# Side-chain replacements in a minibinder against an alphaproteobacterial drug:proton antiporter

The surface covered by the binder in this study was assembled from helices, strands and loops of the target. It included a glycine-rich loop, aromatic and aliphatic side chains, and a scattering of acidic and basic groups. The target was a protein from Alphaproteobacteria annotated as a drug:proton antiporter, and the sequence used may represent only one domain.

Target sequence: MSLSISVTEDLETCFALRHQVFVEEQGVPVEEEQDALDGSATHLLALQDGVPVGTARIVFNGNTAKIGRVCVLSSTRGTGLGAKLIEAAVDAARARPGVTKAKLGAQIHALGFYEKLGFTAFGPVYDDAGIDHRDMVRDFT

Starting binder sequence: MSEEERERRSEELKRMLQEAFSDPGLSSREKLRIAEEIRERLKDLGLTDNLILDFFLFYGKGAMVP

Predicted structure:
């Protein structure tokens, strides 16, 4: 039993992972990292040999699943965990009745990676924290 | 190249990416150029695209729901 990724109610662990990556590593202000959507969102947790190593968040709005807050611990990068987290989030979204698409915001230099995961870029380029982004969508229909 | 050397070089590239993306003095274009260079160097170390993605998911809030 080496890697598991599943929906979890353990928000404390998900928030600790997000804090380590987004706040401590990337310098996101602590007061901006969590928001009001966390309480009603679906959260995924990745465990490597029982140790928390990554997380993702899904916020549902109508027929759309919005995937965000995706992070993996620095020590696990280069193992493919990020792609597995995204696919697990898409799988969870597809399982929900009435949901027909998944969306995310992608750094412009990562569009090609998300395209290989079935996402297509749309809309304008926008700045977020000094990095250009575009929104991307994966339509289930 | 040994696995130890590959890991050391991957760690070095990871730090370079983090430093570039947290530097407010760099333009979006320069950050993109640095990211592409680091991506190519990770490929030269033998990492596949799915493995390389891990290095880029975590800079900025791009995956966040608006």
């Amino acid at each position: 039993m080496s890697l598991s990724i599943s929906v979890t109610e353990d928000l404390e662990t998900c928030f600790a992972l997000r804090h380590q990556v987004f706040v401590e590593e990337q310098g996101v202000p602590v007061e901006e990292e969590q928001d009001a959507l966390d309480g009603s969102a679906t959260h995924l947790l990745a465990l490597q040999d029982g140790v928390p190593v990554g997380t993702a968040r899904i916020v549902f709005n109508g027929n759309t699943a919005k995937i965000g807050r995706v992070c993996v611990l620095s020590s696990t990068r280069g193992t493919g965990l990020g792609a597995k987290l995204i696919e697990a989030a898409v799988d969870a979204a597809r399982a929900r009745p009435g949901v027909t698409k998944a969306k995310l915001g992608a750094q412009i230099h990562a569009l090609g990676f998300y395209e290989k995961l079935g996402f297509t870029a749309f809309g304008p380029v926008y700045d977020d924290a000094g990095i250009d982004h575009r929104d991307m969508v994966r339509d289930f229909t | 190249m040994s696995e130890e050397e590959r890991e050391r070089r991957s760690e070095e590239l990871k730090r370079m990416l983090q430093e570039a993306f947290s530097d407010p003095g760099l333009s979006s274009r320069e950050k993109l150029r640095i990211a592409e260079e680091i991506r190519e160097r990770l490929k030269d170390l033998g990492l596949t695209d799915n493995l390389i993605l891990d290095f880029f998911l975590f800079y900025g809030k791009g995956a966040m729901v608006p």

The binder had 66 residues, arranged as three helices and a C-terminal loop. Each trial made one or two replacements in the current lead, meaning the best design up to that point, and ranked the variant against it. Every structure and every judgment about binding given here came from computation, and none from experiment.

## Trial 1: Phe56Thr and Phe58Glu

The complex formed with the binder bearing Phe56Thr and Phe58Glu was predicted to be looser than that of the starting design. Neither binder could be placed reliably on the target, so no particular contact accounted for the difference. Exchanging two aromatic rings in the binder's third helix for polar groups may have removed useful nonpolar surface. The starting design remained the current lead.

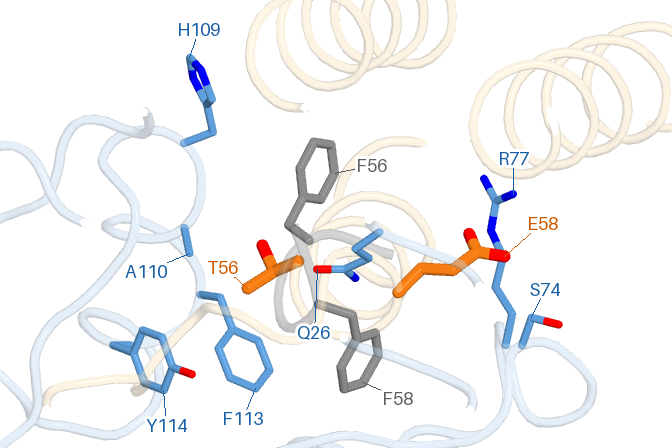
Phe56Thr and Phe58Glu are shown with old side chains in gray, new ones in orange, and target residues, including Gln26, Arg77, His109 and Phe113, in blue. Here and below, any dashes link polar atoms that lie close in one sampled model; some don't hold up in repeat predictions, and the text doesn't count them.

## Trial 2: Leu51Asn and Asp54Gln

The combined Leu51Asn and Asp54Gln change hurt predicted binding. It put neutral amides in place of a hydrophobic side chain and a carboxylate in the third helix. The binding mode remained uncertain, and the two effects could not be separated.

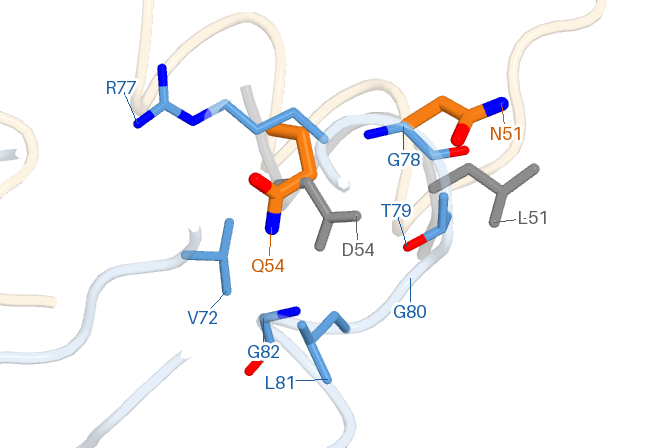
Leu51Asn and Asp54Gln appear with target Val72 and the segment from Arg77 to Gly82.

## Trial 3: Asn50Ser and Gly62Tyr

The Asn50Ser and Gly62Tyr variant, built from the current lead, was modelled as the weaker binder. One replacement shortened a polar side chain in the third helix, while the other put a large ring into the terminal loop. Without a dependable model of either complex, the cause stayed unresolved.

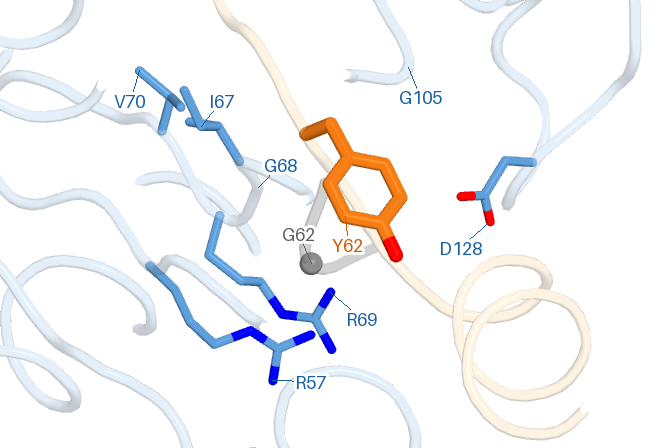
Gly62Tyr is shown with target Arg57, Arg69, Val70 and Asp128, the old binder laid onto the new pose.

## Trial 4: Gly62Ser

The Gly62Ser mutant was expected to bind less avidly than the current lead. There were again no trustworthy contacts to compare. Since both a small and a large side chain at this loop position had appeared in poorer variants, the backbone freedom of glycine may have mattered.

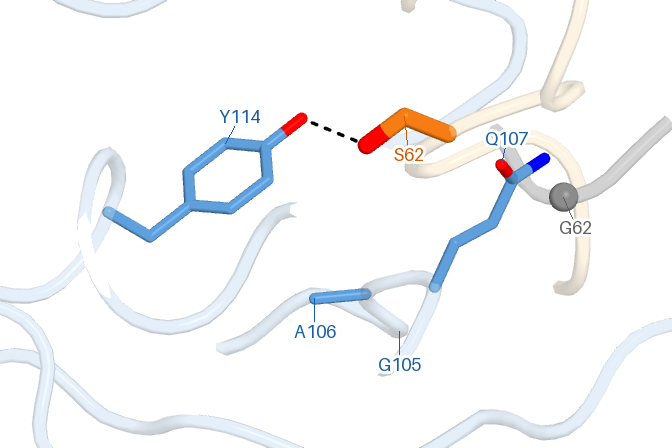
Gly62Ser is shown with target Gly105, Ala106, Gln107 and Tyr114, the old binder laid onto the new pose.

## Trial 5: Asp54Tyr

Asp54Tyr weakened computed binding to the target. A bulky phenol replaced a short acidic group in the third helix, and the binder's placement stayed ambiguous. Together with the earlier glutamine variant, this suggested a preference for the charge or compact shape of aspartate.

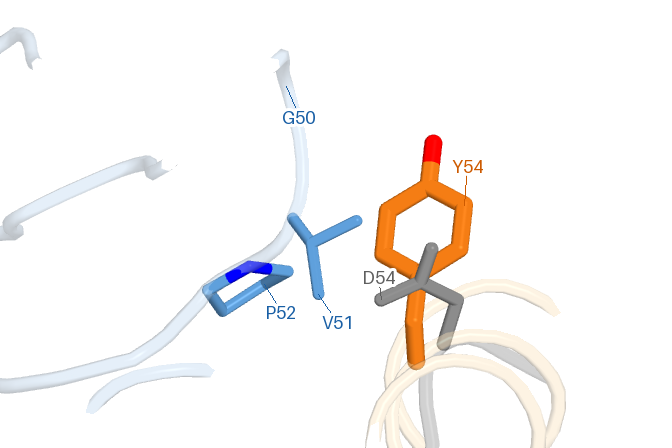
Asp54Tyr is shown with target Gly50, Val51 and Pro52, the old binder laid onto the new pose.

## Trial 6: Leu53Tyr

With Leu53Tyr, the predicted complex was looser than with the current lead. Tyrosine is longer, flatter and more polar than leucine, and any of these properties might have been unwelcome at this third-helix position. The models were too uncertain to distinguish among them.

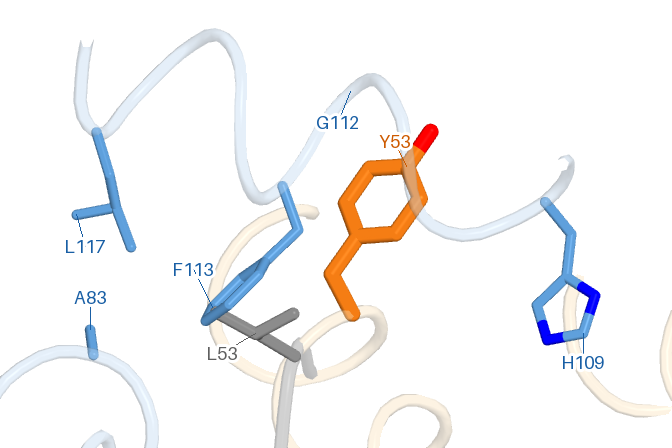
Leu53Tyr appears with target Ala83, His109, Phe113 and Leu117.

## Trial 7: Ile52Trp and Leu57Gln

The Ile52Trp and Leu57Gln change was computed to hurt binding. It enlarged one aliphatic residue of the third helix into an indole and made another polar. Either crowding or lost hydrophobic surface was plausible, but no credible binding geometry emerged to test these ideas.

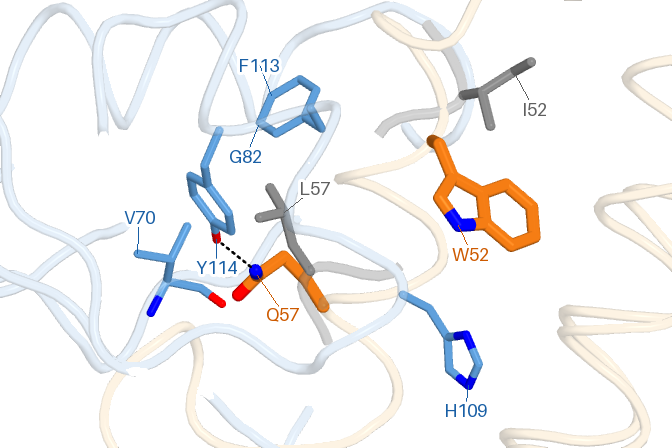
Ile52Trp and Leu57Gln appear with target Val70, Gly82, Phe113 and Tyr114.

## Trial 8: Leu47Asn

The Leu47Asn variant was derived from the current lead and was predicted to be the weaker of the two. It placed an amide in the loop joining the binder's second and third helices. No reliable contacts explained the result, and the starting design was retained.

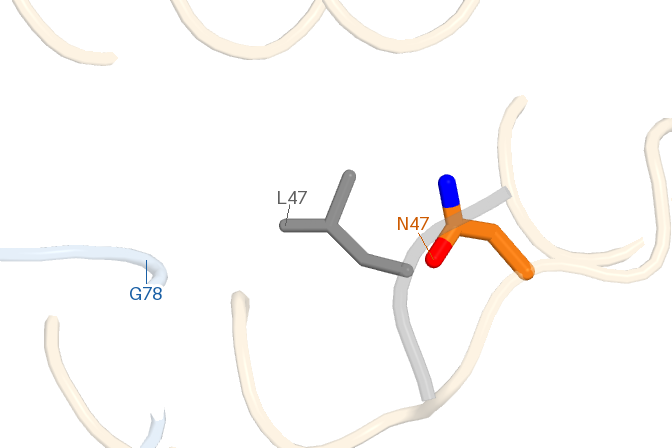
Leu47Asn appears with target Gly78.

## Trial 9: Leu51Glu and Val65Leu

The Leu51Glu and Val65Leu mutant was expected to bind far more avidly than the current lead. Where its parent had no well-defined position, this binder settled onto the target. Binder Glu51, in the third helix, lay against Gly78 and Thr79 of the target's glycine-rich loop, while binder Leu65, in the terminal loop, only grazed target Asn61.

Glycine-rich loops expose polar backbone, which may have suited glutamate better than leucine. Polarity alone was no guarantee, since asparagine at position 51 had belonged to a poorer variant, and neither new replacement was tested singly. Both were carried forward.

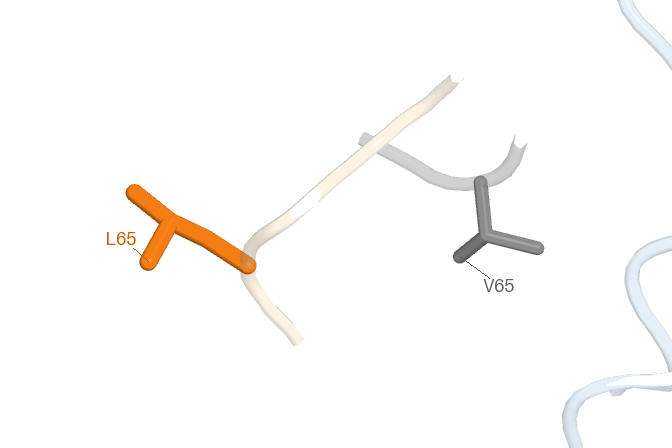
Val65Leu is shown with the old binder laid onto the new pose and no target residue close enough to draw.

## Trial 10: Ala63Glu

Ala63Glu weakened predicted binding. In the binder's terminal loop, alanine had made glancing contact with target Lys66. Glutamate merely brushed that lysine and target Leu37, forming no salt bridge. Meanwhile, the backbones of binder Leu57 and Tyr59 lost hydrogen bonds to target Gln26, and that of binder Lys61 lost its bond to target Asp128. The larger, charged residue apparently disturbed the preceding stretch of chain, and alanine was kept.

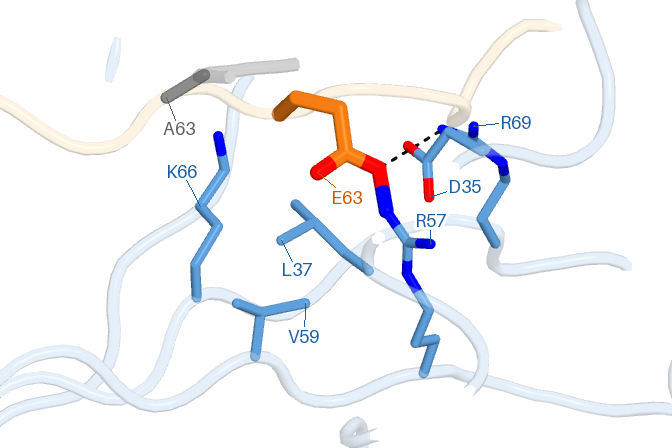
Ala63Glu appears with target Asp35, Leu37, Arg57, Lys66 and Arg69.

## Trial 11: Arg39Ile and Leu65Phe

The complex of the target with the binder bearing Arg39Ile and Leu65Phe was predicted to be tighter than with the current lead. In the second helix, binder Arg39 had hydrogen-bonded to the backbone of target His109 and rested against target Phe113. Isoleucine gave up the bond but packed against both residues. In the terminal loop, binder Phe65 lay against target Thr64 and Lys66, whereas leucine had scarcely reached the target.

Better nonpolar packing at either site could have outweighed the lost hydrogen bond. The double variant became the current lead.

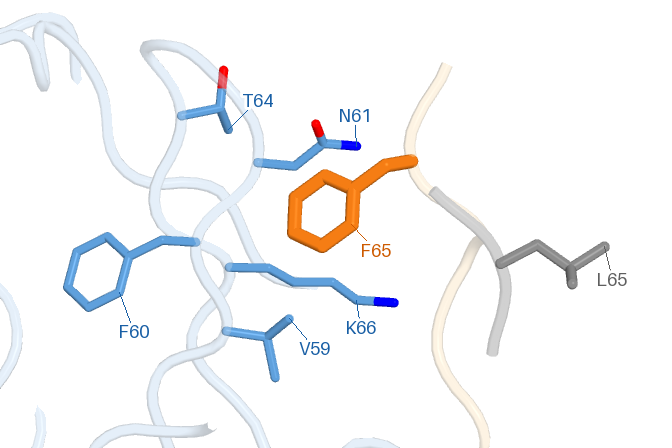
Leu65Phe is shown with target Val59, Asn61, Thr64 and Lys66, the old binder laid onto the new pose.

## Trial 12: Ser10Ile

The Ser10Ile change helped computed binding. Neither residue made persistent contact with the target from this first-helix position, and binder Gln18 lost a hydrogen bond to target Glu25, so the contacts did not explain the gain. An effect on the binder's own fold was possible. Ile10 was carried forward.

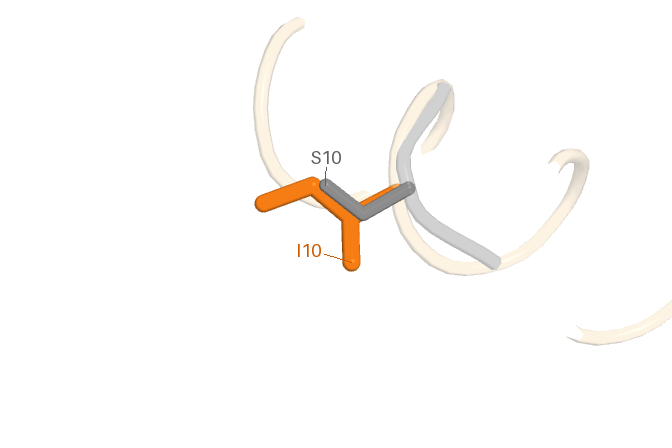
Ser10Ile is shown with no target residue close enough to draw.

## Trial 13: Asp54Ile and Phe65Trp

The Asp54Ile and Phe65Trp variant, built from the current lead, was by far the weaker binder in the prediction. Binder Asp54 had nestled against target Arg77 and Gly80 and hydrogen-bonded to the target backbone from Gly78 through Gly82. Binder Phe65 had by then come to lie against target Val59 and Asn61. After the replacements, the binder could no longer be positioned with confidence.

Where a glycine-rich loop enters a helix, backbone NH groups often cradle an anion, and an isoleucine side chain cannot accept their hydrogen bonds. This offered a likely explanation, consistent with the glutamine and tyrosine variants at position 54, although the larger ring at position 65 may also have contributed. Neither replacement was kept.

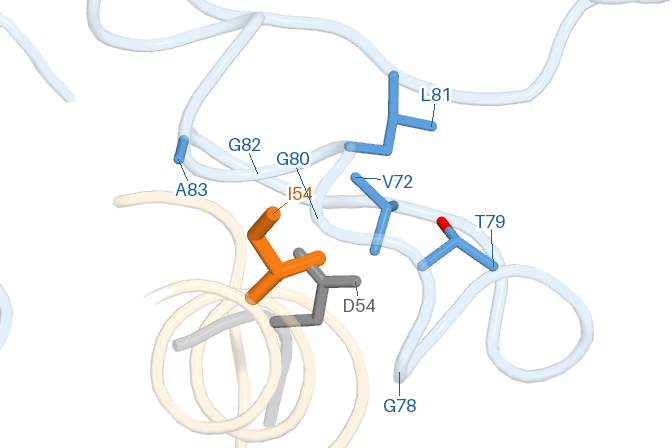
Asp54Ile is shown with target Val72 and Gly78 through Ala83, the variant laid onto the earlier design's pose.

## Trial 14: Phe58Ile and Pro66Gln

The Phe58Ile and Pro66Gln mutant was expected to bind more avidly than the current lead. Binder Phe58, in the third helix, had shared a main-chain hydrogen bond with target Val70. Ile58 instead bonded through its backbone to target Gln26 and fitted against target Val72, Leu73, Ser74 and Arg77. At the binder's C-terminus, Pro66 had only skimmed target Lys66, whereas Gln66 hydrogen-bonded to target Asp128.

The binder also shifted. In its first helix, Glu7 and Lys14 gained salt bridges to target Arg77 and Glu25, respectively, and Ile10 now met that arginine. In exchange, binder Lys14 lost its bond to the backbone of target Ser74, and binder Glu51 and Asp54 lost packing against target Thr79 and Arg77, respectively.

A compact hydrophobe at position 58 may have permitted the new fit, or a flexible hydrogen-bond donor in place of proline may have let the tail settle. Both passed into the current lead.

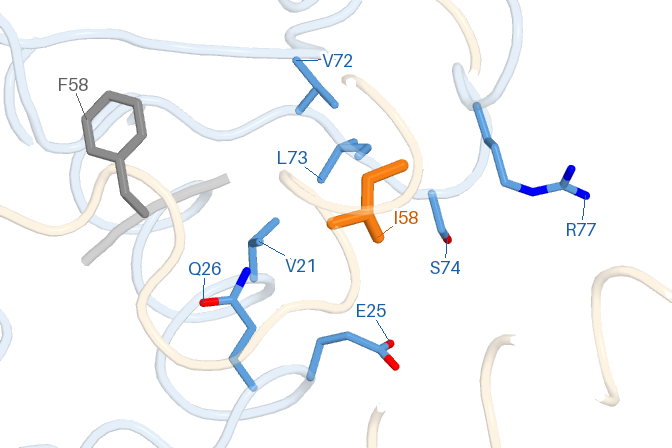
Phe58Ile is shown with target Gln26, Val72, Leu73, Ser74 and Arg77, the old binder laid onto the new pose.

## Trial 15: Lys61Pro and Met64Phe

Lys61Pro with Met64Phe weakened modelled binding. In the terminal loop, the backbone of binder Lys61 had hydrogen-bonded to target Gln107, while proline simply leaned on target Arg69. Binder Met64 had been lodged among target Ile67, Val70, Leu104 and Tyr114, pairing its backbone with target Arg69 and Val70. Phenylalanine lay against target Lys66 instead.

Binder Leu57 gained contact with target Val70, but binder Ser28, Gly62 and Phe65 lost their respective contacts with target Asp132, Gln26 and Glu33. A rigid ring may not have fitted where flexible methionine did, or proline may have distorted the loop. The current lead was unchanged.

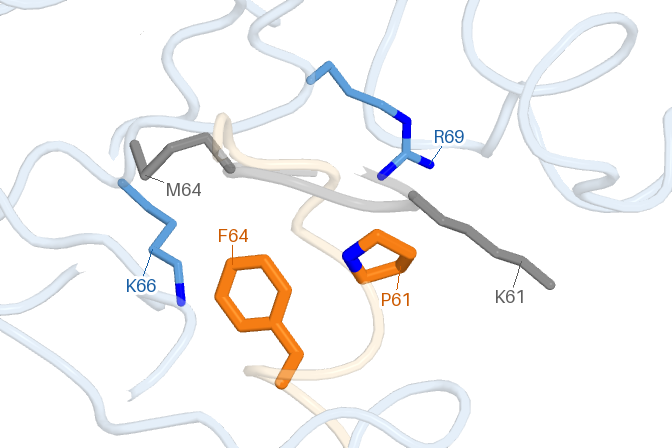
Lys61Pro and Met64Phe are shown with target Lys66 and Arg69, the old binder laid onto the new pose.

## Trial 16: Leu32Glu and Lys61Gln

The binder bearing Leu32Glu and Lys61Gln was predicted to form a looser complex than the current lead did. In the second helix, binder Leu32 had covered target Ile108 and His109. Glutamate added hydrogen bonds to the histidine but lost the isoleucine. At binder position 61, the backbone hydrogen bond moved from target Gln107 to Gln26, which lost its bond to binder Gly62.

Binder Leu57 gained contact with target Val70, binder Met64 traded target Ile67 for Phe22, and binder Leu53 left target Ala83. The new hydrogen bonds may not have repaid the cost of desolvating a carboxylate, though the rearranged loop could equally have been responsible. The pair was set aside.

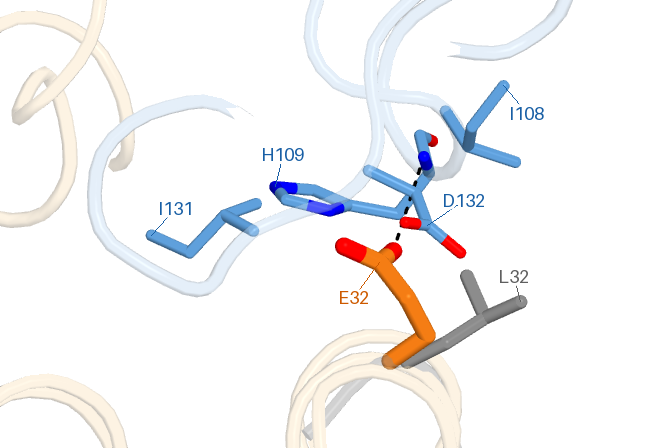
Leu32Glu appears with target Ile108, His109, Ile131 and Asp132.

## Trial 17: Ile52Ala and Gln66Tyr

The Ile52Ala and Gln66Tyr change hurt predicted binding severely. In the third helix, binder Ala52 still touched target Phe113, as isoleucine had, but offered less surface. The binder's terminal Tyr66 lacked the hydrogen bond to target Asp128 and made only marginal contact with target Lys103.

The binder moved, losing the salt bridges of its Glu7 and Lys14 and the contact of its Ile10 with target Arg77. Binder Lys14 and Glu51 returned to target Ser74 and Thr79, respectively, and binder Gln18 came against target Glu25. This partial reversal of trial 14 suggested that Gln66 helped set the orientation, although the smaller side chain at position 52 could not be excluded as the cause. Neither replacement was retained.

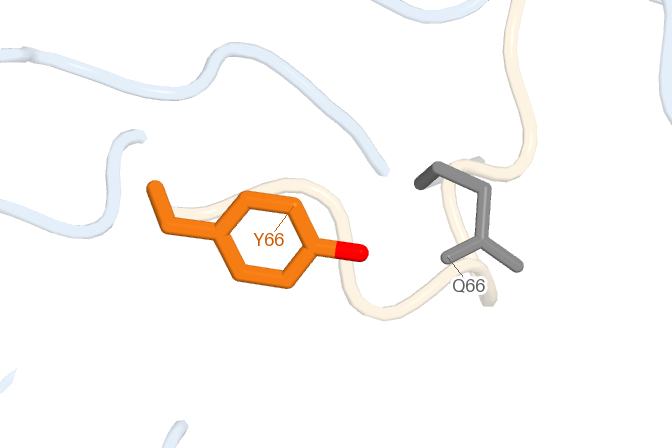
Gln66Tyr is shown with the old binder laid onto the new pose and no target residue close enough to draw.

## What the target asked of a binder

The best design overall was that of trial 14. It carried Ser10Ile, Arg39Ile, Leu51Glu, Phe58Ile, Val65Phe and Pro66Gln, had a confidently modelled interface, and ranked far above the start in predicted binding.

Final binder sequence: MSEEERERRIEELKRMLQEAFSDPGLSSREKLRIAEEIIERLKDLGLTDNEILDFFLIYGKGAMFQ

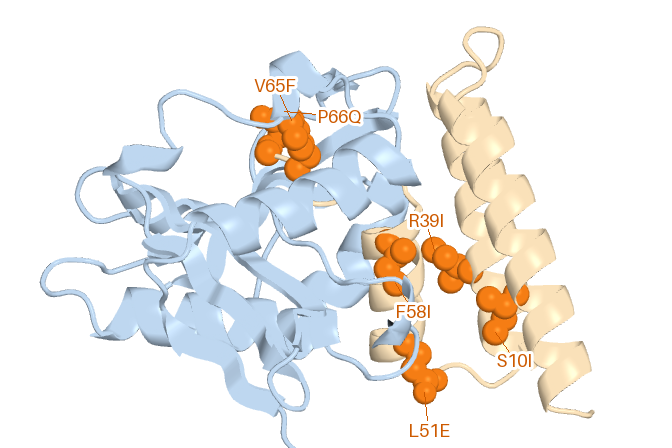
The whole final complex is shown with the target in pale blue, the binder in pale orange, and side chains differing from the start as orange spheres.

The predictions favored aspartate at binder position 54, bonded to the target backbone from Thr79 to Gly82, with binder Glu51 beside the same loop. They favored nonpolar side chains at binder positions 32, 39, 52, 53 and 56, covering the target patch of Ile108, His109, Phe113 and Tyr114. A branched hydrophobe suited position 58, and binder Glu7 and Lys14 complemented the charges of target Arg77 and Glu25. Isoleucine was preferred to serine at position 10, even before it touched the target.

In the binder's terminal loop, the preferred pattern was small residues at 62 and 63, with nearby backbone free to bond to target Gln26 and Gln107. Methionine at 64 reached the hydrophobic cluster around target Val70, phenylalanine at 65 lay against target Phe22, Val28, Glu33 and Arg69, and glutamine at 66 bonded to target Asp128.

Single replacements argued against asparagine at binder position 47, tyrosine at 53 or 54, serine at 62 and glutamate at 63. With less certainty, because they came in pairs, the predictions also disfavored glutamate at 32 or 58, alanine or tryptophan at 52, proline or glutamine at 61, and bulkier aromatic side chains in the terminal loop.